# Mutating a nanobody against a streptococcal DNA-binding protein

Target, a DNA-binding protein from Streptococcus: MNIKYISVENSIAEWADKKGILKRWDGLNQYTLSRWIKEMRENRTFSMYVINPTHKLVFINLEGFESFLRW

Starting nanobody, numbered sequentially along the chain: QVQLQESGGGLVQAGGSLRLSCAASGSISGIVYMGWYRQAPGKEREQVAGIDSDGNTGYADSVKGRFTISRDNDTVYLQMNSLKPEDTAVYYCAAIFLISEPLSSYRLYWGQGTQVTVSS

Folding the sequences together gives this model.
């Protein structure tokens, strides 16, 4: 499924930082999460769901992360 | 609701400079990041530069040393120097807004885009 990044403003609304991801997936550790974020960033299917706006911030689209886990 | 208004795009010769502005208005309490993305025809949207509320910045490798992001209150600026034809794209302002601190959840907002065209 190809998602138009701009045209889905109202359907993909919620993002989380790493802390927010770890709160939602109990048992997931930071090391594993960092590896998966890197994998998502390097995969064109999932790269739109990861934003690294500064060297201190990363945001992950919640729907995109859930899709990555089912992939 | 947050509204983002870009300005400063246009046509410029290679080697020239442009300064983009993005002003945020509306319910702007909670903005933790503002930045710039760009999209050229047939390509995916890519991050160009961003700045967080603490002043930390990030740049794409392709623009480091040529572009500078800065922030003044609710307005973010992108100074683009030494422009190349490869910088031709629609530039979009983006903002990330905290919606729940306990849940660490955020929302991403986009501006309408402003065209930058660099001629050789």
């Amino acid at each position: 499924m190809n998602i138009k990044y701009i045209s889905v403003e109202n359907s993909i609304a919620e993002w989380a930082d790493k802390k927010g991801i770890l709160k939602r997936w109990d048992g997931l550790n930071q090391y594993t999460l960092s590896r998966w974020i890197k994998e998502m960033r390097e995969n064109r299917t999932f790269s739109m769901y990861v934003i690294n706006p500064t060297h201190k911030l990363v945001f992950i689209n919640l729907e995109g992360f859930e899709s990555f886990l089912r992939w | 609701q947050v509204q983002l208004q870009e300005s400063g795009g246009g046509l410029v010769q290679a080697g020239g400079s442009l300064r983009l502005s993005c002003a945020a208005s509306g319910s702007i309490s909670g903005i933790v990041y503002m930045g710039w993305y760009r999209q050229a025809p047939g390509k995916e949207r890519e991050q160009v530069a961003g700045i967080d509320s603490d002043g930390n910045t990030g740049y794409a490798d392709s623009v480091k040393g040529r572009f500078t992001i800065s922030r003044d209150n609710d307005t973010v600026y992108l100074q683009m120097n030494s422009l190349k034809p490869e910088d031709t794209a629609v530039y979009y302002c983006a903002a990330i807004f905290l919606i729940s601190e306990p849940l660490s959840s955020y929302r991403l907002y986009w501006g309408q885009g402003t065209q930058v065209t660099v001629s050789s």

All structures and binding changes here are computed, not measured, and reflect how a model rates each variant's interface.

## Round 1

What happens when CDR2 takes p.Gly50Pro and p.Asp52Tyr?

Result: Predicted binding is reduced, and the starting sequence remains the parent. Tyr52 keeps the aspartate's contact with target Leu57 but trades Thr54 for Pro53. The pose shifts, and the binder's framework Gln47 loses its hold on target Pro53. Either a rigid proline or a bulky ring could be responsible.

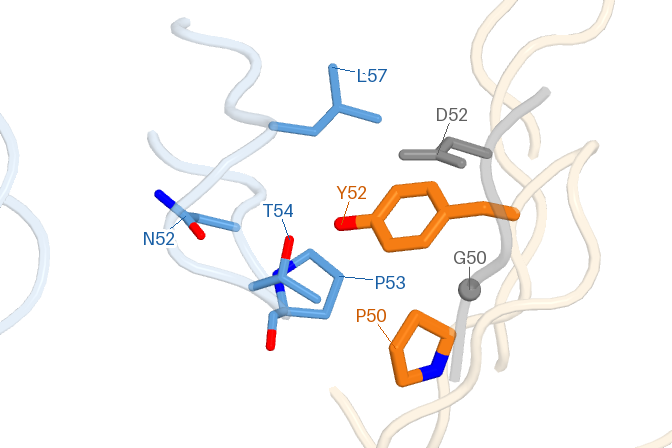
p.Asp52Tyr and p.Gly50Pro near target Pro53, Thr54 and Leu57, with old side chains gray, new ones orange and target residues blue. These views use one predicted model apiece and draw its polar contacts as dashes; the discussion ignores those that don't recur across predictions.

## Round 2

How does CDR3 respond to p.Ser104Tyr and p.Arg107Thr?

Result: Predicted binding is essentially unchanged, so the parent sequence stays. Position 104 gives up a hydrogen bond to target Lys23 and lays its new ring against Asp17, Lys19 and Gly20. Position 107 loses its contact with target Ala13. These changes may offset each other.

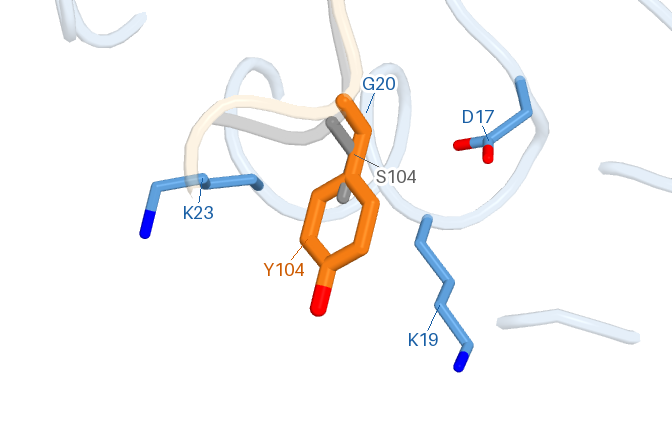
p.Ser104Tyr with target Asp17, Lys19, Gly20 and Lys23.

## Round 3

What follows from p.Tyr33His in CDR1 and p.Leu103Ser in CDR3?

Result: The variant scores below the parent sequence. His33 still meets target Pro53. Ser103 keeps the backbone hydrogen bond to target Arg24 and adds contacts with Val8 and Glu9. However, binder Gln47 and Asn56 lose packing along the target's Pro53 loop, which may outweigh those additions.

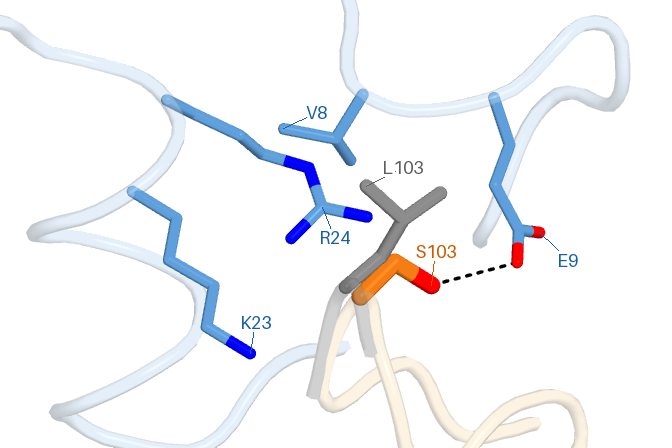
p.Leu103Ser with target Val8, Glu9 and Arg24.

## Round 4

What do p.Ile99His, p.Leu103Gln and p.Leu108Trp do together in CDR3?

Result: They bring a predicted loss. His99 adds a hydrogen bond to target Glu14, Gln103 reaches target Val8, and Trp108 meets target Trp15 and Ile51 as the leucine did. The contacts do not explain the drop.

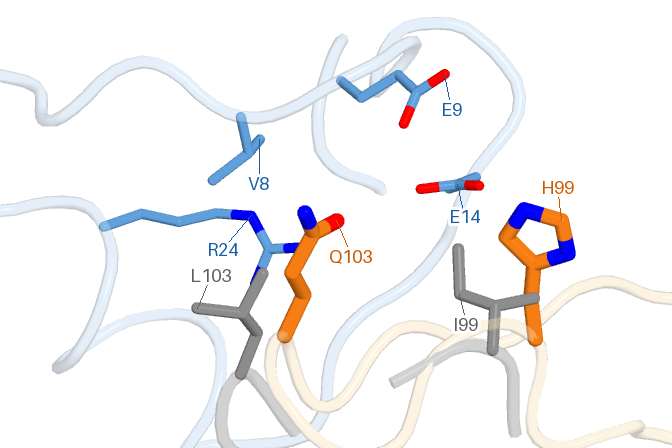
p.Leu103Gln and p.Ile99His with target Val8, Glu14 and Arg24.

## Round 5

How does the binder fare with p.Tyr33Phe, p.Gly58Ala and p.Ser104His, one in each CDR?

Result: Predicted binding is improved, and this variant becomes the parent sequence. Phe33, lacking the hydroxyl, lies against target Thr54 as well as Pro53, while Ala58 stays marginal. His104 replaces the serine's bond to target Lys23 with a hydrogen bond to Asp17, and rests against Asp17, Lys19 and Gly20.

Glycine leaves a helix surface open to a flat ring, and histidine can also donate a hydrogen bond to a carboxylate. That pairing plausibly helps, though no mutation is isolated. Binder Ile99 and Pro102 lose their holds on target Glu14 and Lys23, respectively.

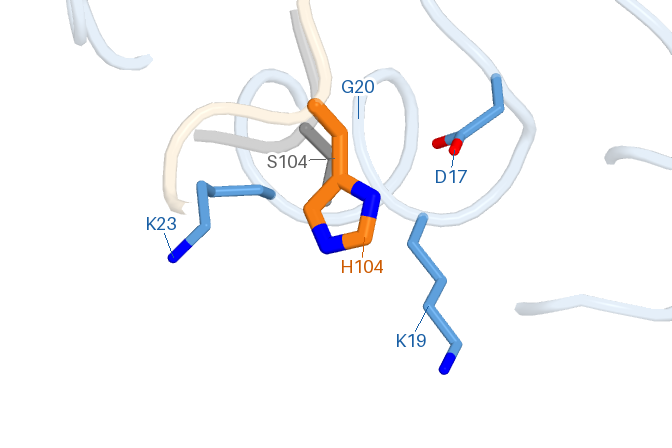
p.Ser104His with target Asp17, Lys19, Gly20 and Lys23.

## Round 6

What comes of p.Val32Asp and p.Phe33Tyr in CDR1, with p.Leu103Pro?

Result: The predicted loss is large, and the pose shifts. Pro103 loses the backbone hydrogen bond to target Arg24, and Tyr33 no longer reaches target Thr54. Asp32 puts a charge near the target's nonpolar Leu57. Proline's constrained backbone may distort CDR3, but all three could contribute.

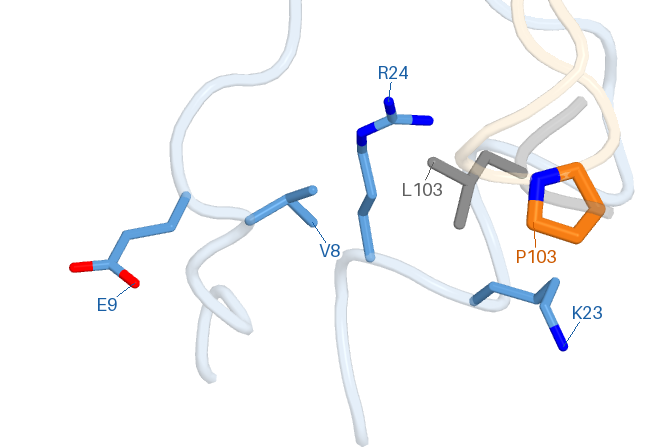
p.Leu103Pro with target Val8, Lys23 and Arg24.

## Round 7

What is the effect of p.Asp52Asn, p.Ile99Pro and p.Arg107Asp?

Result: This variant scores far below the parent sequence. The model cannot place it reliably, so its contacts cannot be read. In the parent, Asp52 touches target Thr54, while Ile99 and Arg107 contribute little directly. The proline or the charge reversal might upset the shape of CDR3.

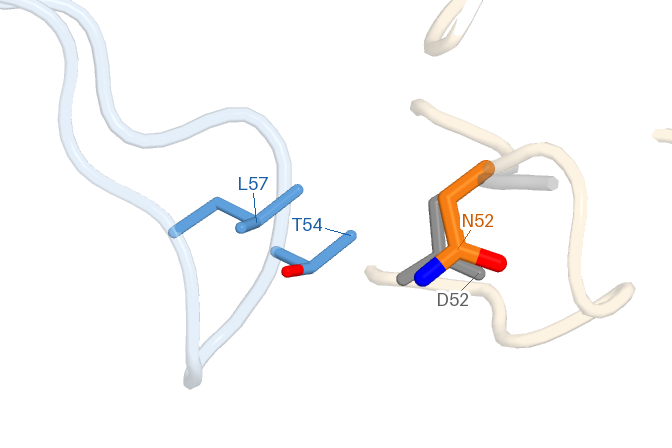
p.Asp52Asn with target Thr54 and Leu57.

## Round 8

Where do p.Asp52Thr, p.Leu103Tyr and p.Tyr106Trp lead?

Result: Predicted binding is reduced. Trp106 preserves most of the tyrosine's role, including backbone pairing with target Trp15 and a hydrogen bond to Asp17, but loses its packing against Asp17. Thr52 only grazes target Thr54. These small losses may outweigh the contacts Tyr103 adds with target Val8 and Glu9.

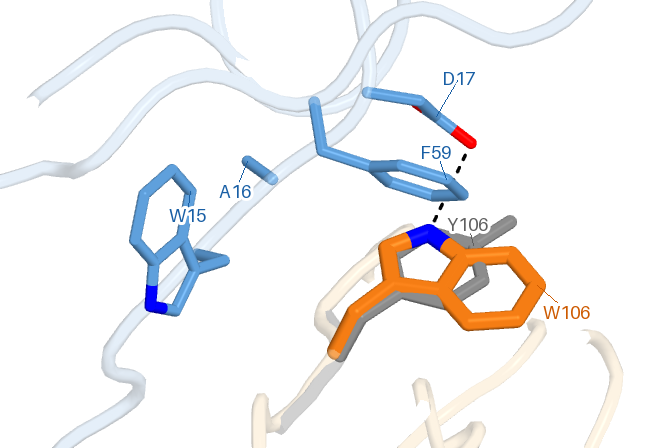
p.Tyr106Trp with target Trp15, Ala16, Asp17 and Phe59.

## Round 9

What happens with p.Val32Met and p.His104Val?

Result: Predicted binding is sharply reduced. Met32, like the valine before it, only brushes target Leu57 and Phe59. Val104 keeps contact with target Gly20 but loses Lys19 and Asp17, including the hydrogen bond. Position 104 is the likelier cause, since valine has neither histidine's reach nor its polar atoms.

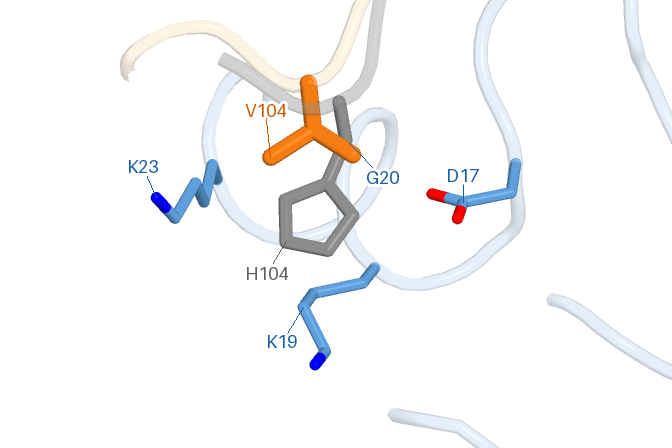
p.His104Val with target Asp17, Lys19 and Gly20.

## Round 10

How does CDR3 take p.Ile99Leu, p.Pro102Ser and p.Tyr106Ser?

Result: A large predicted loss follows. Leu99 picks up target Ala13, and Ser102 stays peripheral. Ser106 still pairs with the backbone of the target strand and touches Trp15 and Phe59, but loses Ala16 and Asp17. Backbone pairing apparently cannot make up for the missing ring and its hydrogen bond.

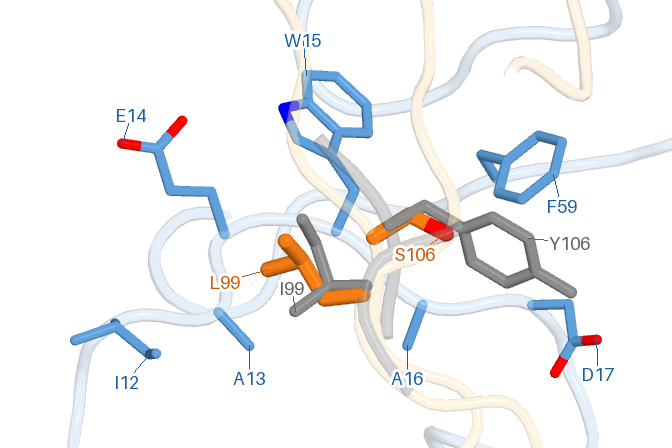
p.Tyr106Ser and p.Ile99Leu with target Ala13, Trp15, Asp17 and Phe59.

## Round 11

What about the neighboring mutations p.Tyr106Glu and p.Arg107Tyr?

Result: The pair scores well below the parent sequence, by a large margin, and no dependable binding mode emerges. If it sat where the tyrosine does, Glu106 would bring a negative charge beside target Asp17 and the aromatic Trp15 and Phe59. That is a plausible mismatch, though Tyr107 may also contribute.

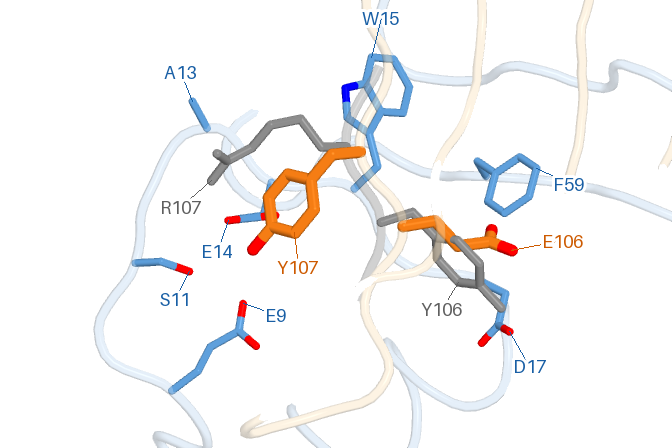
p.Tyr106Glu and p.Arg107Tyr, laid onto the parent's pose, with target Glu14, Trp15, Asp17 and Phe59.

## Round 12

What do p.Phe33Leu, p.Asp52Ser and p.Ser105Tyr change?

Result: Predicted binding falls steeply. Leu33 keeps target Pro53 but loses Thr54, which Ser52 also scarcely reaches. Tyr105 finds target Glu9 and Ala13. The loosened grip on Thr54 may matter, or the bulky tyrosine may disturb CDR3.

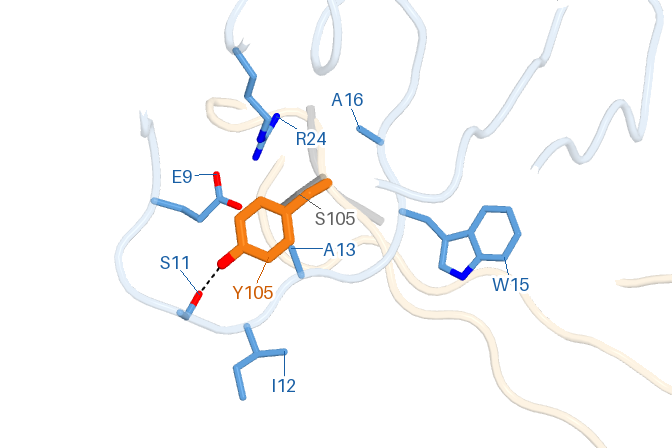
p.Ser105Tyr with target Glu9, Ala13, Trp15 and Arg24.

## Round 13

How do p.Asn56Tyr in CDR2 and p.His104Tyr compare with the parent sequence?

Result: They score about level with it and are not carried forward. Tyr104 lacks the hydrogen bond to target Asp17 but covers the same patch plus Lys23. Tyr56 trades target Thr54 for His55 and Lys56, and binder Asp54 gains a salt bridge to target Lys56. The added contacts may compensate for the lost bond.

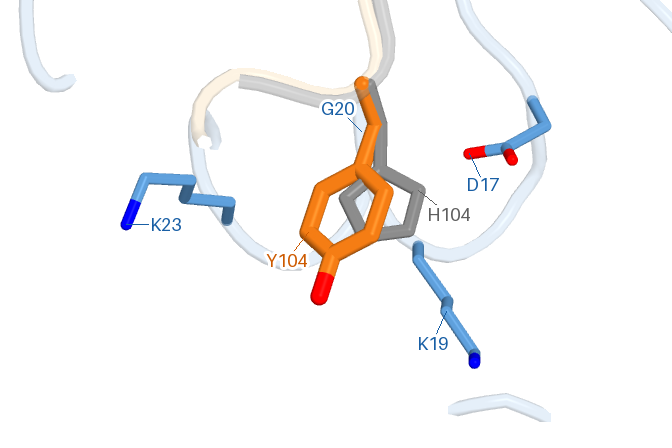
p.His104Tyr with target Asp17, Lys19, Gly20 and Lys23.

## Round 14

What results from p.Asp52Glu, p.Asn56Thr and p.Tyr106Ile?

Result: Predicted binding is greatly reduced. Glu52 gains a hydrogen bond to target Thr54 and a salt bridge to Lys56, and Thr56 also bonds to that lysine. Ile106 retains target Trp15, Ala16 and Phe59 but loses Asp17 entirely. As in round 10, this suggests that position 106 needs to reach Asp17.

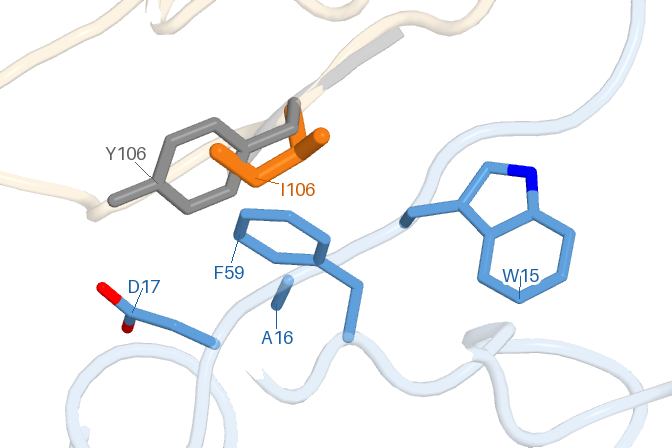
p.Tyr106Ile, with the old binder laid onto the new pose, near target Trp15, Ala16, Asp17 and Phe59.

## Round 15

What happens when p.His104Tyr comes with p.Phe33Leu and p.Asn56Ser?

Result: The outcome is a predicted loss. Tyr104 makes the same contacts as in round 13. Leu33 gains target Leu57 and Phe59, but binder positions 33, 52 and 56 all lose their packing against target Thr54. That suggests the cost lies at the target's Pro53 loop.

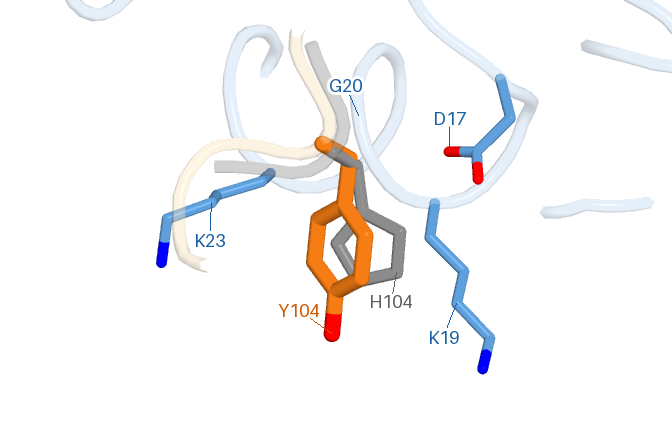
p.His104Tyr with target Asp17, Lys19, Gly20 and Lys23.

## Round 16

What do p.Phe97Gln and p.Leu108Arg do in CDR3?

Result: They give a predicted gain and are carried forward. Position 97 has no lasting target contact before or after. Arg108 lies against target Trp15 as the leucine did, and arginine's flat, charged tip generally suits an aromatic face. Binder His104 gains a backbone hydrogen bond with target Asp17, so the loop may sit better. Neither mutation can be credited alone.

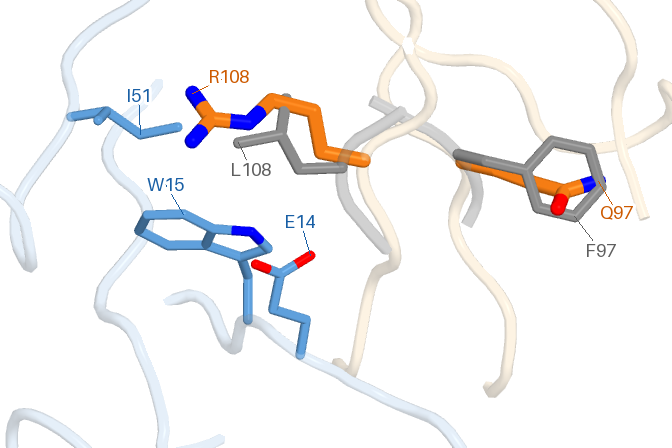
p.Leu108Arg and p.Phe97Gln with target Glu14, Trp15 and Ile51.

## The resulting design

The best design combines p.Tyr33Phe, p.Gly58Ala, p.Phe97Gln, p.Ser104His and p.Leu108Arg. It scores far above the start, with a confidently modelled interface.

Its sequence: QVQLQESGGGLVQAGGSLRLSCAASGSISGIVFMGWYRQAPGKEREQVAGIDSDGNTAYADSVKGRFTISRDNDTVYLQMNSLKPEDTAVYYCAAIQLISEPLHSYRRYWGQGTQVTVSS

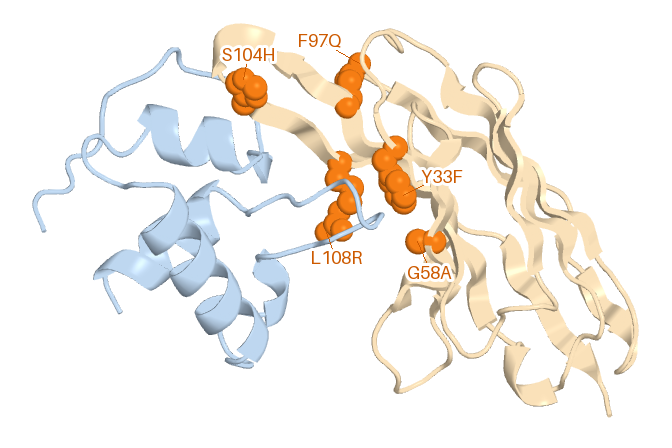
The whole final complex, with the target pale blue, the binder pale orange and side chains that differ from the start as orange spheres.

## What this target wants

The predictions favor a CDR3 anchored along the target's Trp15 to Asp17 stretch. Binder Tyr106 pairs with that backbone, lies against Trp15, Ala16 and Phe59, and hydrogen-bonds to Asp17. Position 104 suits a ring over target Lys19 and Gly20, with histidine also bonding to Asp17 and tyrosine a possible alternative. Around these, binder Leu103 meets target Val8 and Arg24, Ile96 meets Phe59, and Arg108 meets Trp15.

At the target's Pro53 and Thr54, the predictions favor the binder's nonpolar Phe33 ring alongside its polar Gln47 and Asp52.

They disfavor small, aliphatic or acidic side chains at binder position 106, valine at 104, and new prolines in CDR2 or CDR3. Every variant replacing Asp52 or Leu103 also scores below its parent. Because mutations always come in groups, these preferences are inferences, and extra contacts alone do not assure a predicted gain.